# Substitutions in a minibinder against a DUF2938 protein

The target is a DUF2938 domain-containing protein, or possibly one domain of it, and the binder is an 82-residue minibinder.

Target sequence: MDQLKKTLLSAFMGTNFMTAYSALHSYFAGENFREPDHLQTMVKRLVPALDKKWLTIAGWGAHYAMGVVFAGIYVELWEAGKIKANLKTALVIGGISGIAGALIWKGTFKAHPLPPWINYNKYYLQRIPAHVVFAIFATLNYQLIRDSKRKKAALLKTIV

Starting binder: MISYKELAKLAKEVGFNDEEQAKRIFRYLLFIQPSLGLSISRSSVLALLTELAKHKGNDDEYDKAFDVFLDKIADDDDDDDD

The predicted pose of the binder on its target:
Amino acid sequence: MDQLKKTLLSAFMGTNFMTAYSALHSYFAGENFREPDHLQTMVKRLVPALDKKWLTIAGWGAHYAMGVVFAGIYVELWEAGKIKANLKTALVIGGISGIAGALIWKGTFKAHPLPPWINYNKYYLQRIPAHVVFAIFATLNYQLIRDSKRKKAALLKTIV
Amino acid sequence: MISYKELAKLAKEVGFNDEEQAKRIFRYLLFIQPSLGLSISRSSVLALLTELAKHKGNDDEYDKAFDVFLDKIADDDDDDDD
Repeated sequence: MDQLKKTLLSAFMGTNFMTAYSALHSYFAGENFREPDHLQTMVKRLVPALDKKWLTIAGWGAHYAMGVVFAGIYVELWEAGKIKANLKTALVIGGISGIAGALIWKGTFKAHPLPPWINYNKYYLQRIPAHVVFAIFATLNYQLIRDSKRKKAALLKTIV
Repeated sequence: MISYKELAKLAKEVGFNDEEQAKRIFRYLLFIQPSLGLSISRSSVLALLTELAKHKGNDDEYDKAFDVFLDKIADDDDDDDD
């Protein structure tokens, strides 16, 4: 229950900022790094008759679902005490997650019958800074929840 | 469904020269044709390849053109009653 809430909120924050970063990067680079666009294209090509509303929901839903997967791994590692929730570790786990994300996208494109026709090498390299952004903001959100919980616990002790 | 040799001929005729992408398109049409419930005609493939050939070097416009083709095929429009 508490760990699930931490995961969902960290995923929401991480995914939102990652999405904003990828959109901004796309604008300046003249490449399409927007994850929801590619997810929607892949869904469209598997289910061509799918209504546009459901296509949008499927693409964005898949995007946030992957955010939940990565944030869930982060929260598990933080709660188990295996890593610290700070900026230094956020850069490290973000970089590792970016490599993992690039491999997941590459595998997905390879398995898909007709993936979007983009510059794949640039997309895979861009996954690293995008996931670093994700990890930084997922970490920040986790820290905010943890600090709030510690303040409440300290207050309860003073009431006794 | 047309053969790959026929698709490759059409691609060459309209100036769609990316052989790897032509193979991907053929495999995709084989994959999707059963779920559409209709055979994909030679004229439909010709129209698709003609449009795609216009968008060389523009991945967004290429993907948009492909998705327009899919909308047209997926449209089970029987507006004209027989």

The target's site has two parts: helical K44, R45 and L46 with loop residues P48 and A49, and a proline-rich loop from P113 to N119, followed by helical Y120. The binder faces it mainly with helices 2 and 4.

All structures and outcomes here come from computer predictions, and none is a laboratory measurement. Each step is built on and compared with the reference, the best design so far.

## Step 1: D18Y, R24M and D59F

What happens when the binder takes D18Y, R24M and D59F? Predicted binding is greatly reduced. The binder's loop residue D18 lies against target W117, a contact Y18 does not hold. On helix 2, M24 sits closer to target L114 and P115 than the arginine does, while F59 on helix 4 keeps the aspartate's contacts with W117 and I118. Extra hydrophobic surface is evidently not enough, though no single substitution can be blamed.

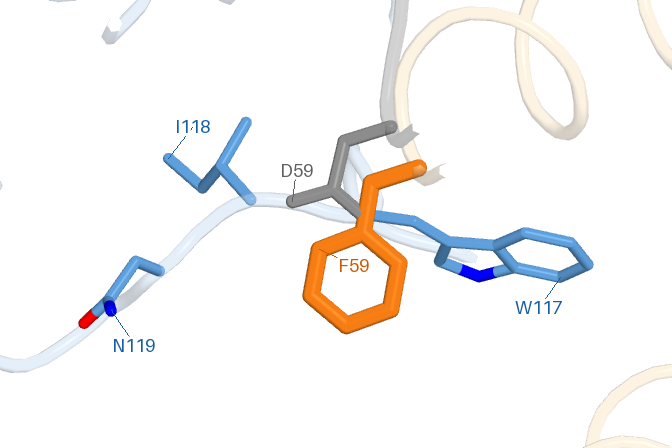
D59F beside target W117, I118 and N119, with the old side chain gray, the new one orange and target residues blue. Here and below, any dashes link polar atoms that lie close in one sampled model; some don't hold up in repeat predictions, and the text doesn't count them.

## Step 2: R24M and D63V

How does R24M fare alongside D63V? The pair brings a large predicted loss. Binder D63, on helix 4, links both parts of the site through a salt bridge to target R45 and a hydrogen bond to the W117 backbone. Valine's side chain can form neither, and binder D67 also loses its bridge to R45. Although M24 reaches target L114 and W117, the missing polar network probably matters more.

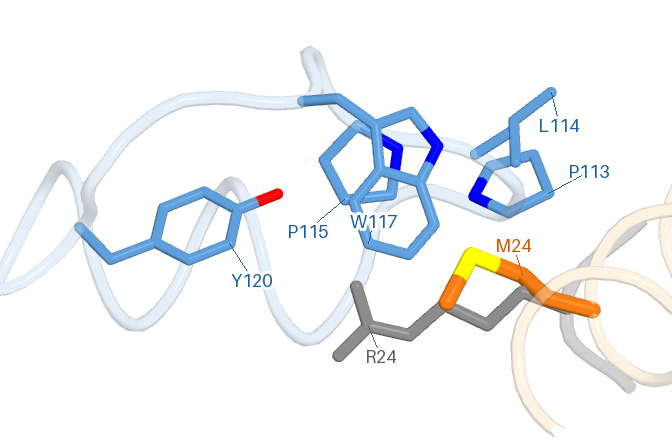
R24M with target P113, L114, P115 and W117.

## Step 3: D67S and A74R

What do D67S and A74R do on binder helix 4? Computed binding goes down sharply. Short, neutral S67 gives up the salt bridge to target R45 and only brushes K44. Binder A74 rests against target A49, whereas R74 finds no lasting partner. Together they also make the binder more positive, a likely drawback opposite a lysine and an arginine.

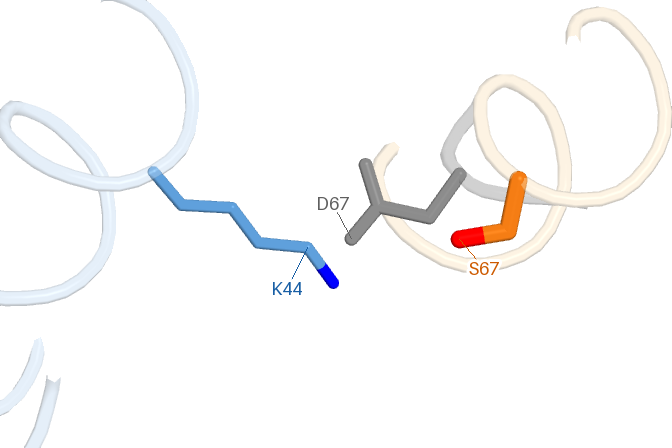
D67S near target K44, with the old binder overlaid on the new pose.

## Step 4: F31I and I32M

What comes of exchanging hydrophobic residues on helix 2 through F31I and I32M? The binder is predicted to bind worse. Its F31 ring covers target L46 and P113, while I31 only grazes P113. M32 meets L46 in place of the isoleucine's partner, P48. Shape seems to matter here as well as hydrophobicity.

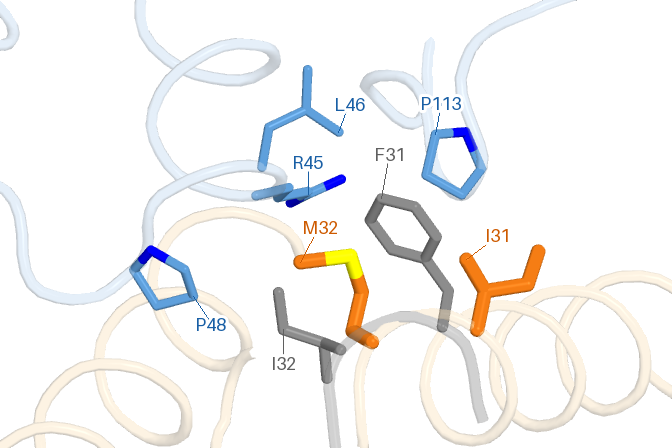
I32M and F31I with target R45, L46, P48 and P113.

## Step 5: I25D and D63E

How does the binder respond to I25D with D63E? Predicted binding is much reduced. The model cannot place this binder with confidence, so its new contacts are unknown. Binder I25 only skims target L114, and a charge there might disturb helix 2. Glutamate keeps the charge of D63 but is longer, which might strain its links to target R45 and W117.

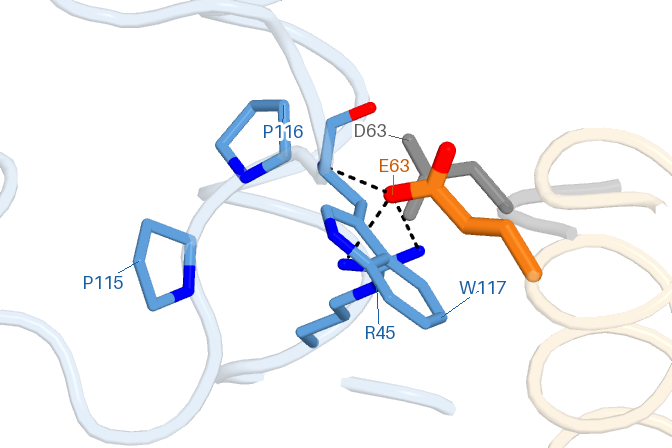
D63E with target R45, P116 and W117.

## Step 6: D59Y and V68A

What is the effect of D59Y and V68A on helix 4? Predicted binding is improved, and this design becomes the reference. Binder Y59 sets an aromatic ring against target W117, while position 68 has no steady contact before or after. Binder Q21 gains a hydrogen bond to W117, and F66 now touches it too.

A better enclosed tryptophan is a plausible cause, although V68A may contribute. F59 belongs to the losing design of step 1, so either the hydroxyl matters or the accompanying substitutions decide the result.

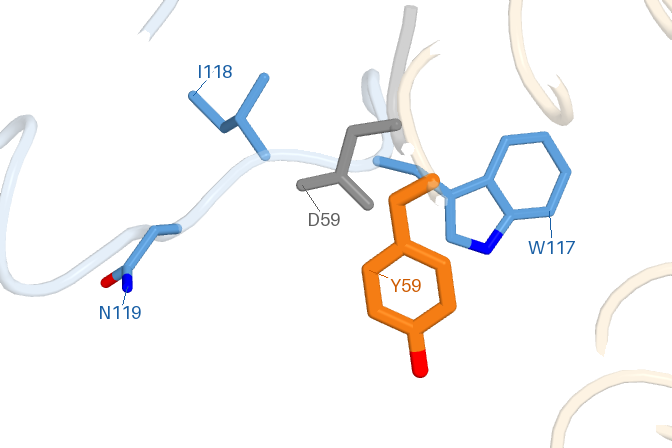
D59Y with target W117, I118 and N119.

## Step 7: Q21R and F31R

What if Q21R and F31R put arginines on helix 2? The change is predicted to be harmful. Binder R21 still touches target W117 but lacks the glutamine's hydrogen bond. R31 keeps target P113 and loses L46, probably because a flexible, charged chain covers this nonpolar patch less well than a ring.

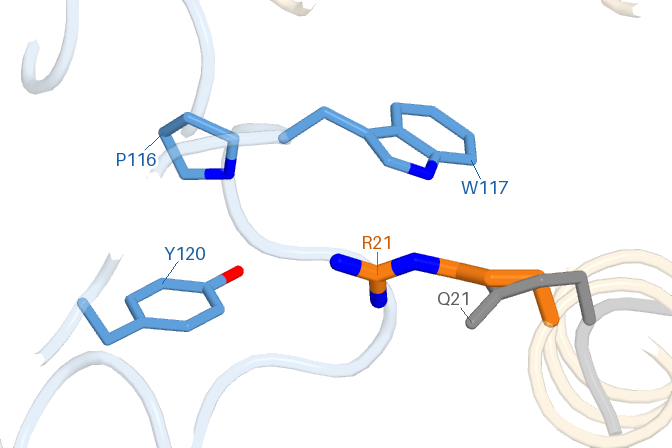
Q21R with target P116, W117 and Y120.

## Step 8: R24S, I32F and Y62K

Where do R24S, I32F and Y62K leave the binder? They produce a large predicted loss. Short S24 almost loses the arginine's contact with target L114. Binder F32 takes up target L46 while its neighbor F31 loses both L46 and P113, suggesting that the rings compete. On helix 4, K62 still touches target W117 but offers no aromatic face, and binder Q21 loses its hydrogen bond.

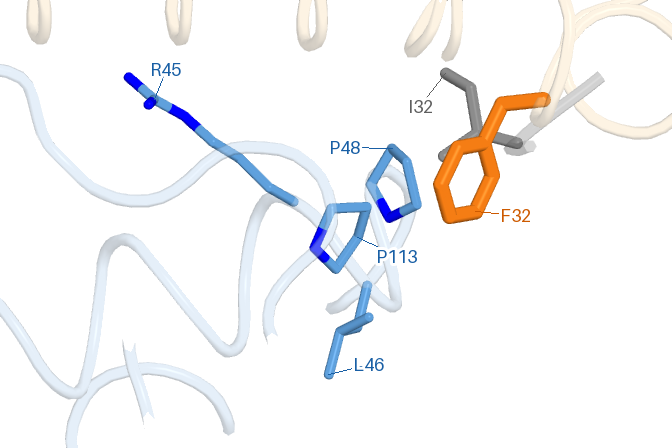
I32F with target R45, L46, P48 and P113.

## Step 9: Y62G, D67S and A74T

How do Y62G, D67S and A74T work out together? Computed binding goes down. Glycine removes the binder's Y62 ring from target W117 and may loosen helix 4. S67 again gives up the salt bridge to target R45. T74 adds target P48 to the alanine's contact with A49, but that apparently does not make up the difference.

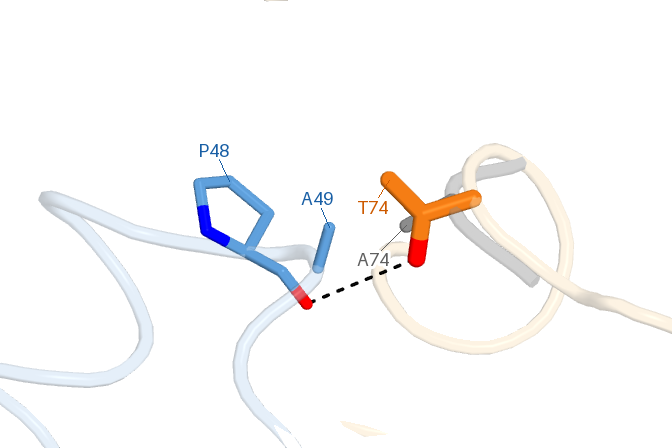
A74T with target P48 and A49.

## Step 10: Y28R, Y62F and L70N

What follows from Y28R, Y62F and L70N? The design is predicted to bind far worse. Its placement is too uncertain to read contacts from. In the reference, binder Y28 on helix 2 hydrogen-bonds to the target's R45 backbone and lies against R45, P113 and L114. Binder L70 on helix 4 covers R45 and P48. Making both strongly polar seems a likelier cause than removing the Y62 hydroxyl.

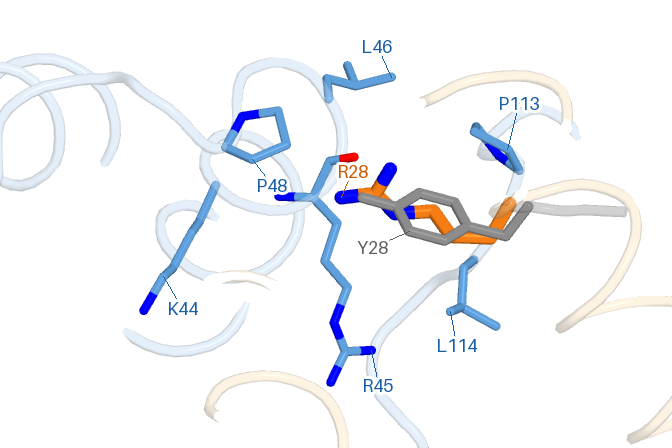
Y28R with target R45, L46, P113 and L114.

## Step 11: Y28Q, L70M and D71W

What does the combination of Y28Q, L70M and D71W do? It is predicted to be very harmful. Of the tyrosine's partners, binder Q28 retains only target L114. M70 keeps P48 but lets go of R45, and W71 trades a salt bridge with target K44 for a glancing touch. The hold on the target's helical segment thus appears to weaken at several points.

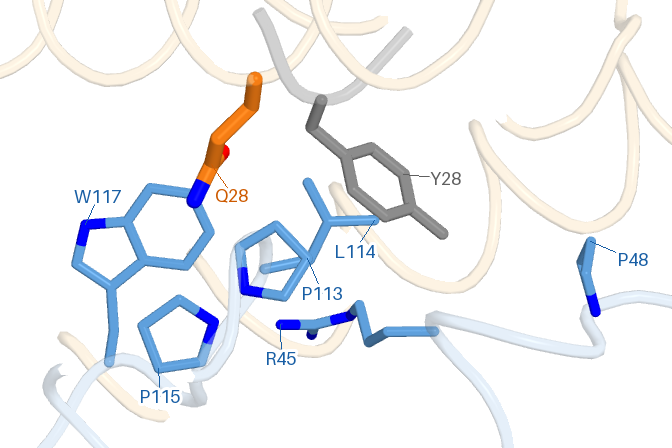
Y28Q with target R45, P113, L114 and W117.

## Step 12: E19P, Y28R and D63E

What happens with E19P, Y28R and D63E? Predicted binding falls steeply. Binder R28 reaches the target's P115 backbone, but loses the hydrogen bond to R45 and brings its own positive charge near that arginine. E63 preserves the aspartate's contacts, so they give no sign of a problem there. Position 19 stays off the target, although proline could affect helix 2. Repulsion and the missing ring are plausible causes.

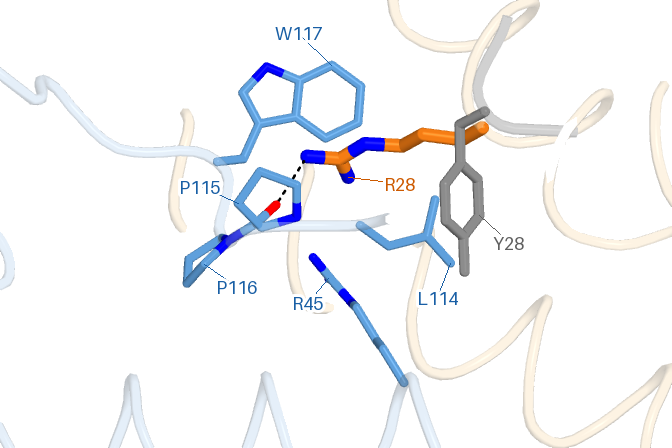
Y28R with target R45, L114, P115 and W117, the old binder overlaid on the new pose.

## Step 13: K56A, D63N and I73V

How does the binder fare with K56A, D63N and I73V? The result is a predicted gain, and this design becomes the reference. N63 replaces the salt bridge to target R45 with a hydrogen bond, keeping its contact with P116 and its bond to the W117 backbone. Binder R24 gains a hydrogen bond to the target's P115 backbone.

Asparagine is about the size of aspartate, so reach and hydrogen bonding may matter more here than charge. Loop position 56 and helical position 73 make no steady target contact, but could share the credit indirectly.

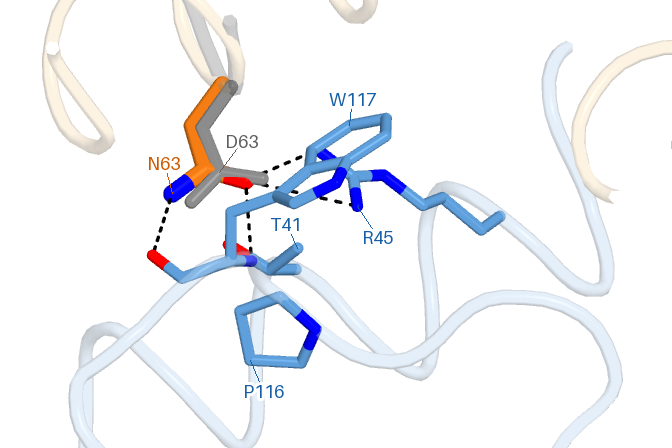
D63N with target T41, R45, P116 and W117.

## Step 14: F31M, I32T and F66P

What do F31M, I32T and F66P bring? Computed binding drops a long way. Binder M31 and T32 both lose steady contact, giving up their hold on target L46, P113 and P48. P66 touches target R45 and W117 but loses the phenylalanine's contact with L114. Proline also lacks a backbone NH and probably distorts helix 4.

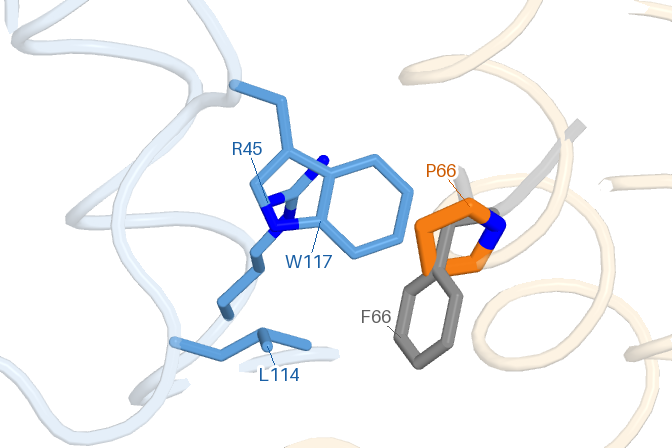
F66P with target R45, L114 and W117.

## Step 15: F31Y and L52F

What is the result of F31Y with L52F? The design is predicted to bind much worse. Binder Y31 loses target P113 and only skims R45 and L46, while R24 loses its backbone hydrogen bond. The added hydroxyl may fit poorly on this nonpolar patch. Position 52 stays off the target, but a bulkier residue on helix 3 could disturb the binder's fold.

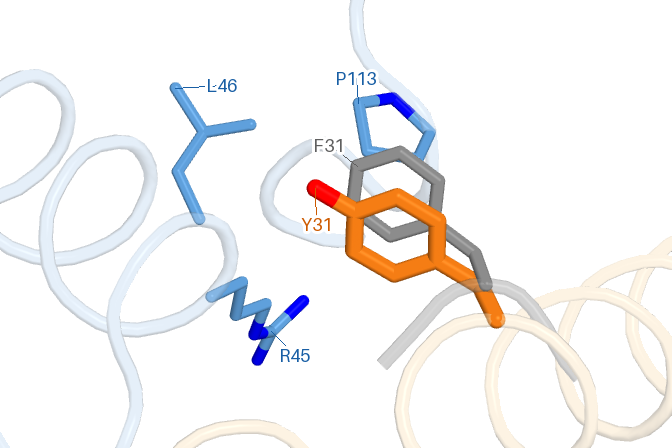
F31Y with target R45, L46 and P113.

## Step 16: S44T, A56K and Y59D

What happens when S44T accompanies the reversions A56K and Y59D? Predicted binding is reduced. Binder positions 44 and 56 make no steady target contact before or after. D59 still touches target W117, but loses I118 and sits near the like charge of target E31. Binder Q21 also loses its hydrogen bond to W117. This agrees with step 6 in favoring tyrosine over aspartate, though neither step isolates the change.

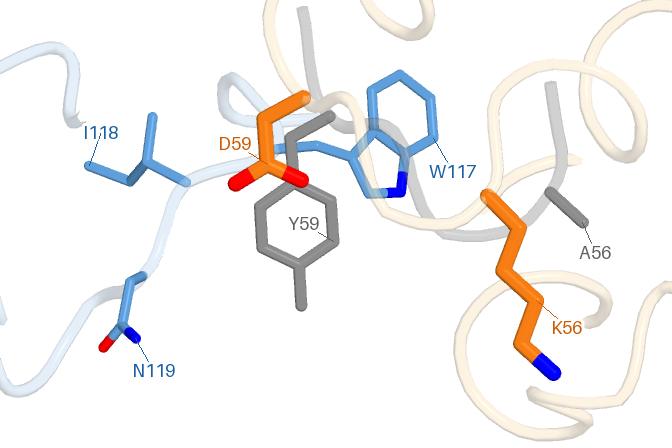
Y59D and A56K, with target W117, I118 and N119.

## The final design

The best design overall comes from step 13 and carries K56A, D59Y, D63N, V68A and I73V. It is predicted to bind far better than the start, and its modelled interface is confident.

Final binder: MISYKELAKLAKEVGFNDEEQAKRIFRYLLFIQPSLGLSISRSSVLALLTELAKHAGNYDEYNKAFDAFLDKVADDDDDDDD

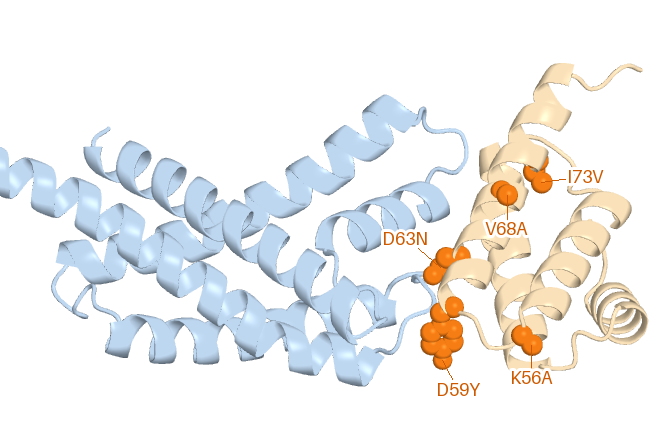
The final complex, with the target pale blue, the binder pale orange and side chains that differ from the start as orange spheres.

## What this target wants from a binder

Every step combines substitutions, so the preferences at single positions are inferences.

Around target W117, the predictions favor aromatic binder residues, Y59, Y62 and F66, with a hydrogen bond from Q21. Binder R24 supplies a long side chain that meets target L114 and bonds to the P115 backbone.

Between the two parts of the site, they favor binder Y28, which combines a ring with a hydrogen bond, and a short polar residue at 63 that links target R45 to the W117 backbone. The best design has asparagine there, while valine and glutamate appear only in designs with predicted losses.

Target L46, P113 and P48 appear to suit the nonpolar shapes of binder F31, I32, L36 and L70. Target K44 and R45 pair with the acidic binder residues D71 and D67.

The predictions argue against removing those acids, placing positive charge near target R45, putting proline within helix 4, or replacing binder Y28 or F31, even with a similar side chain such as tyrosine at 31.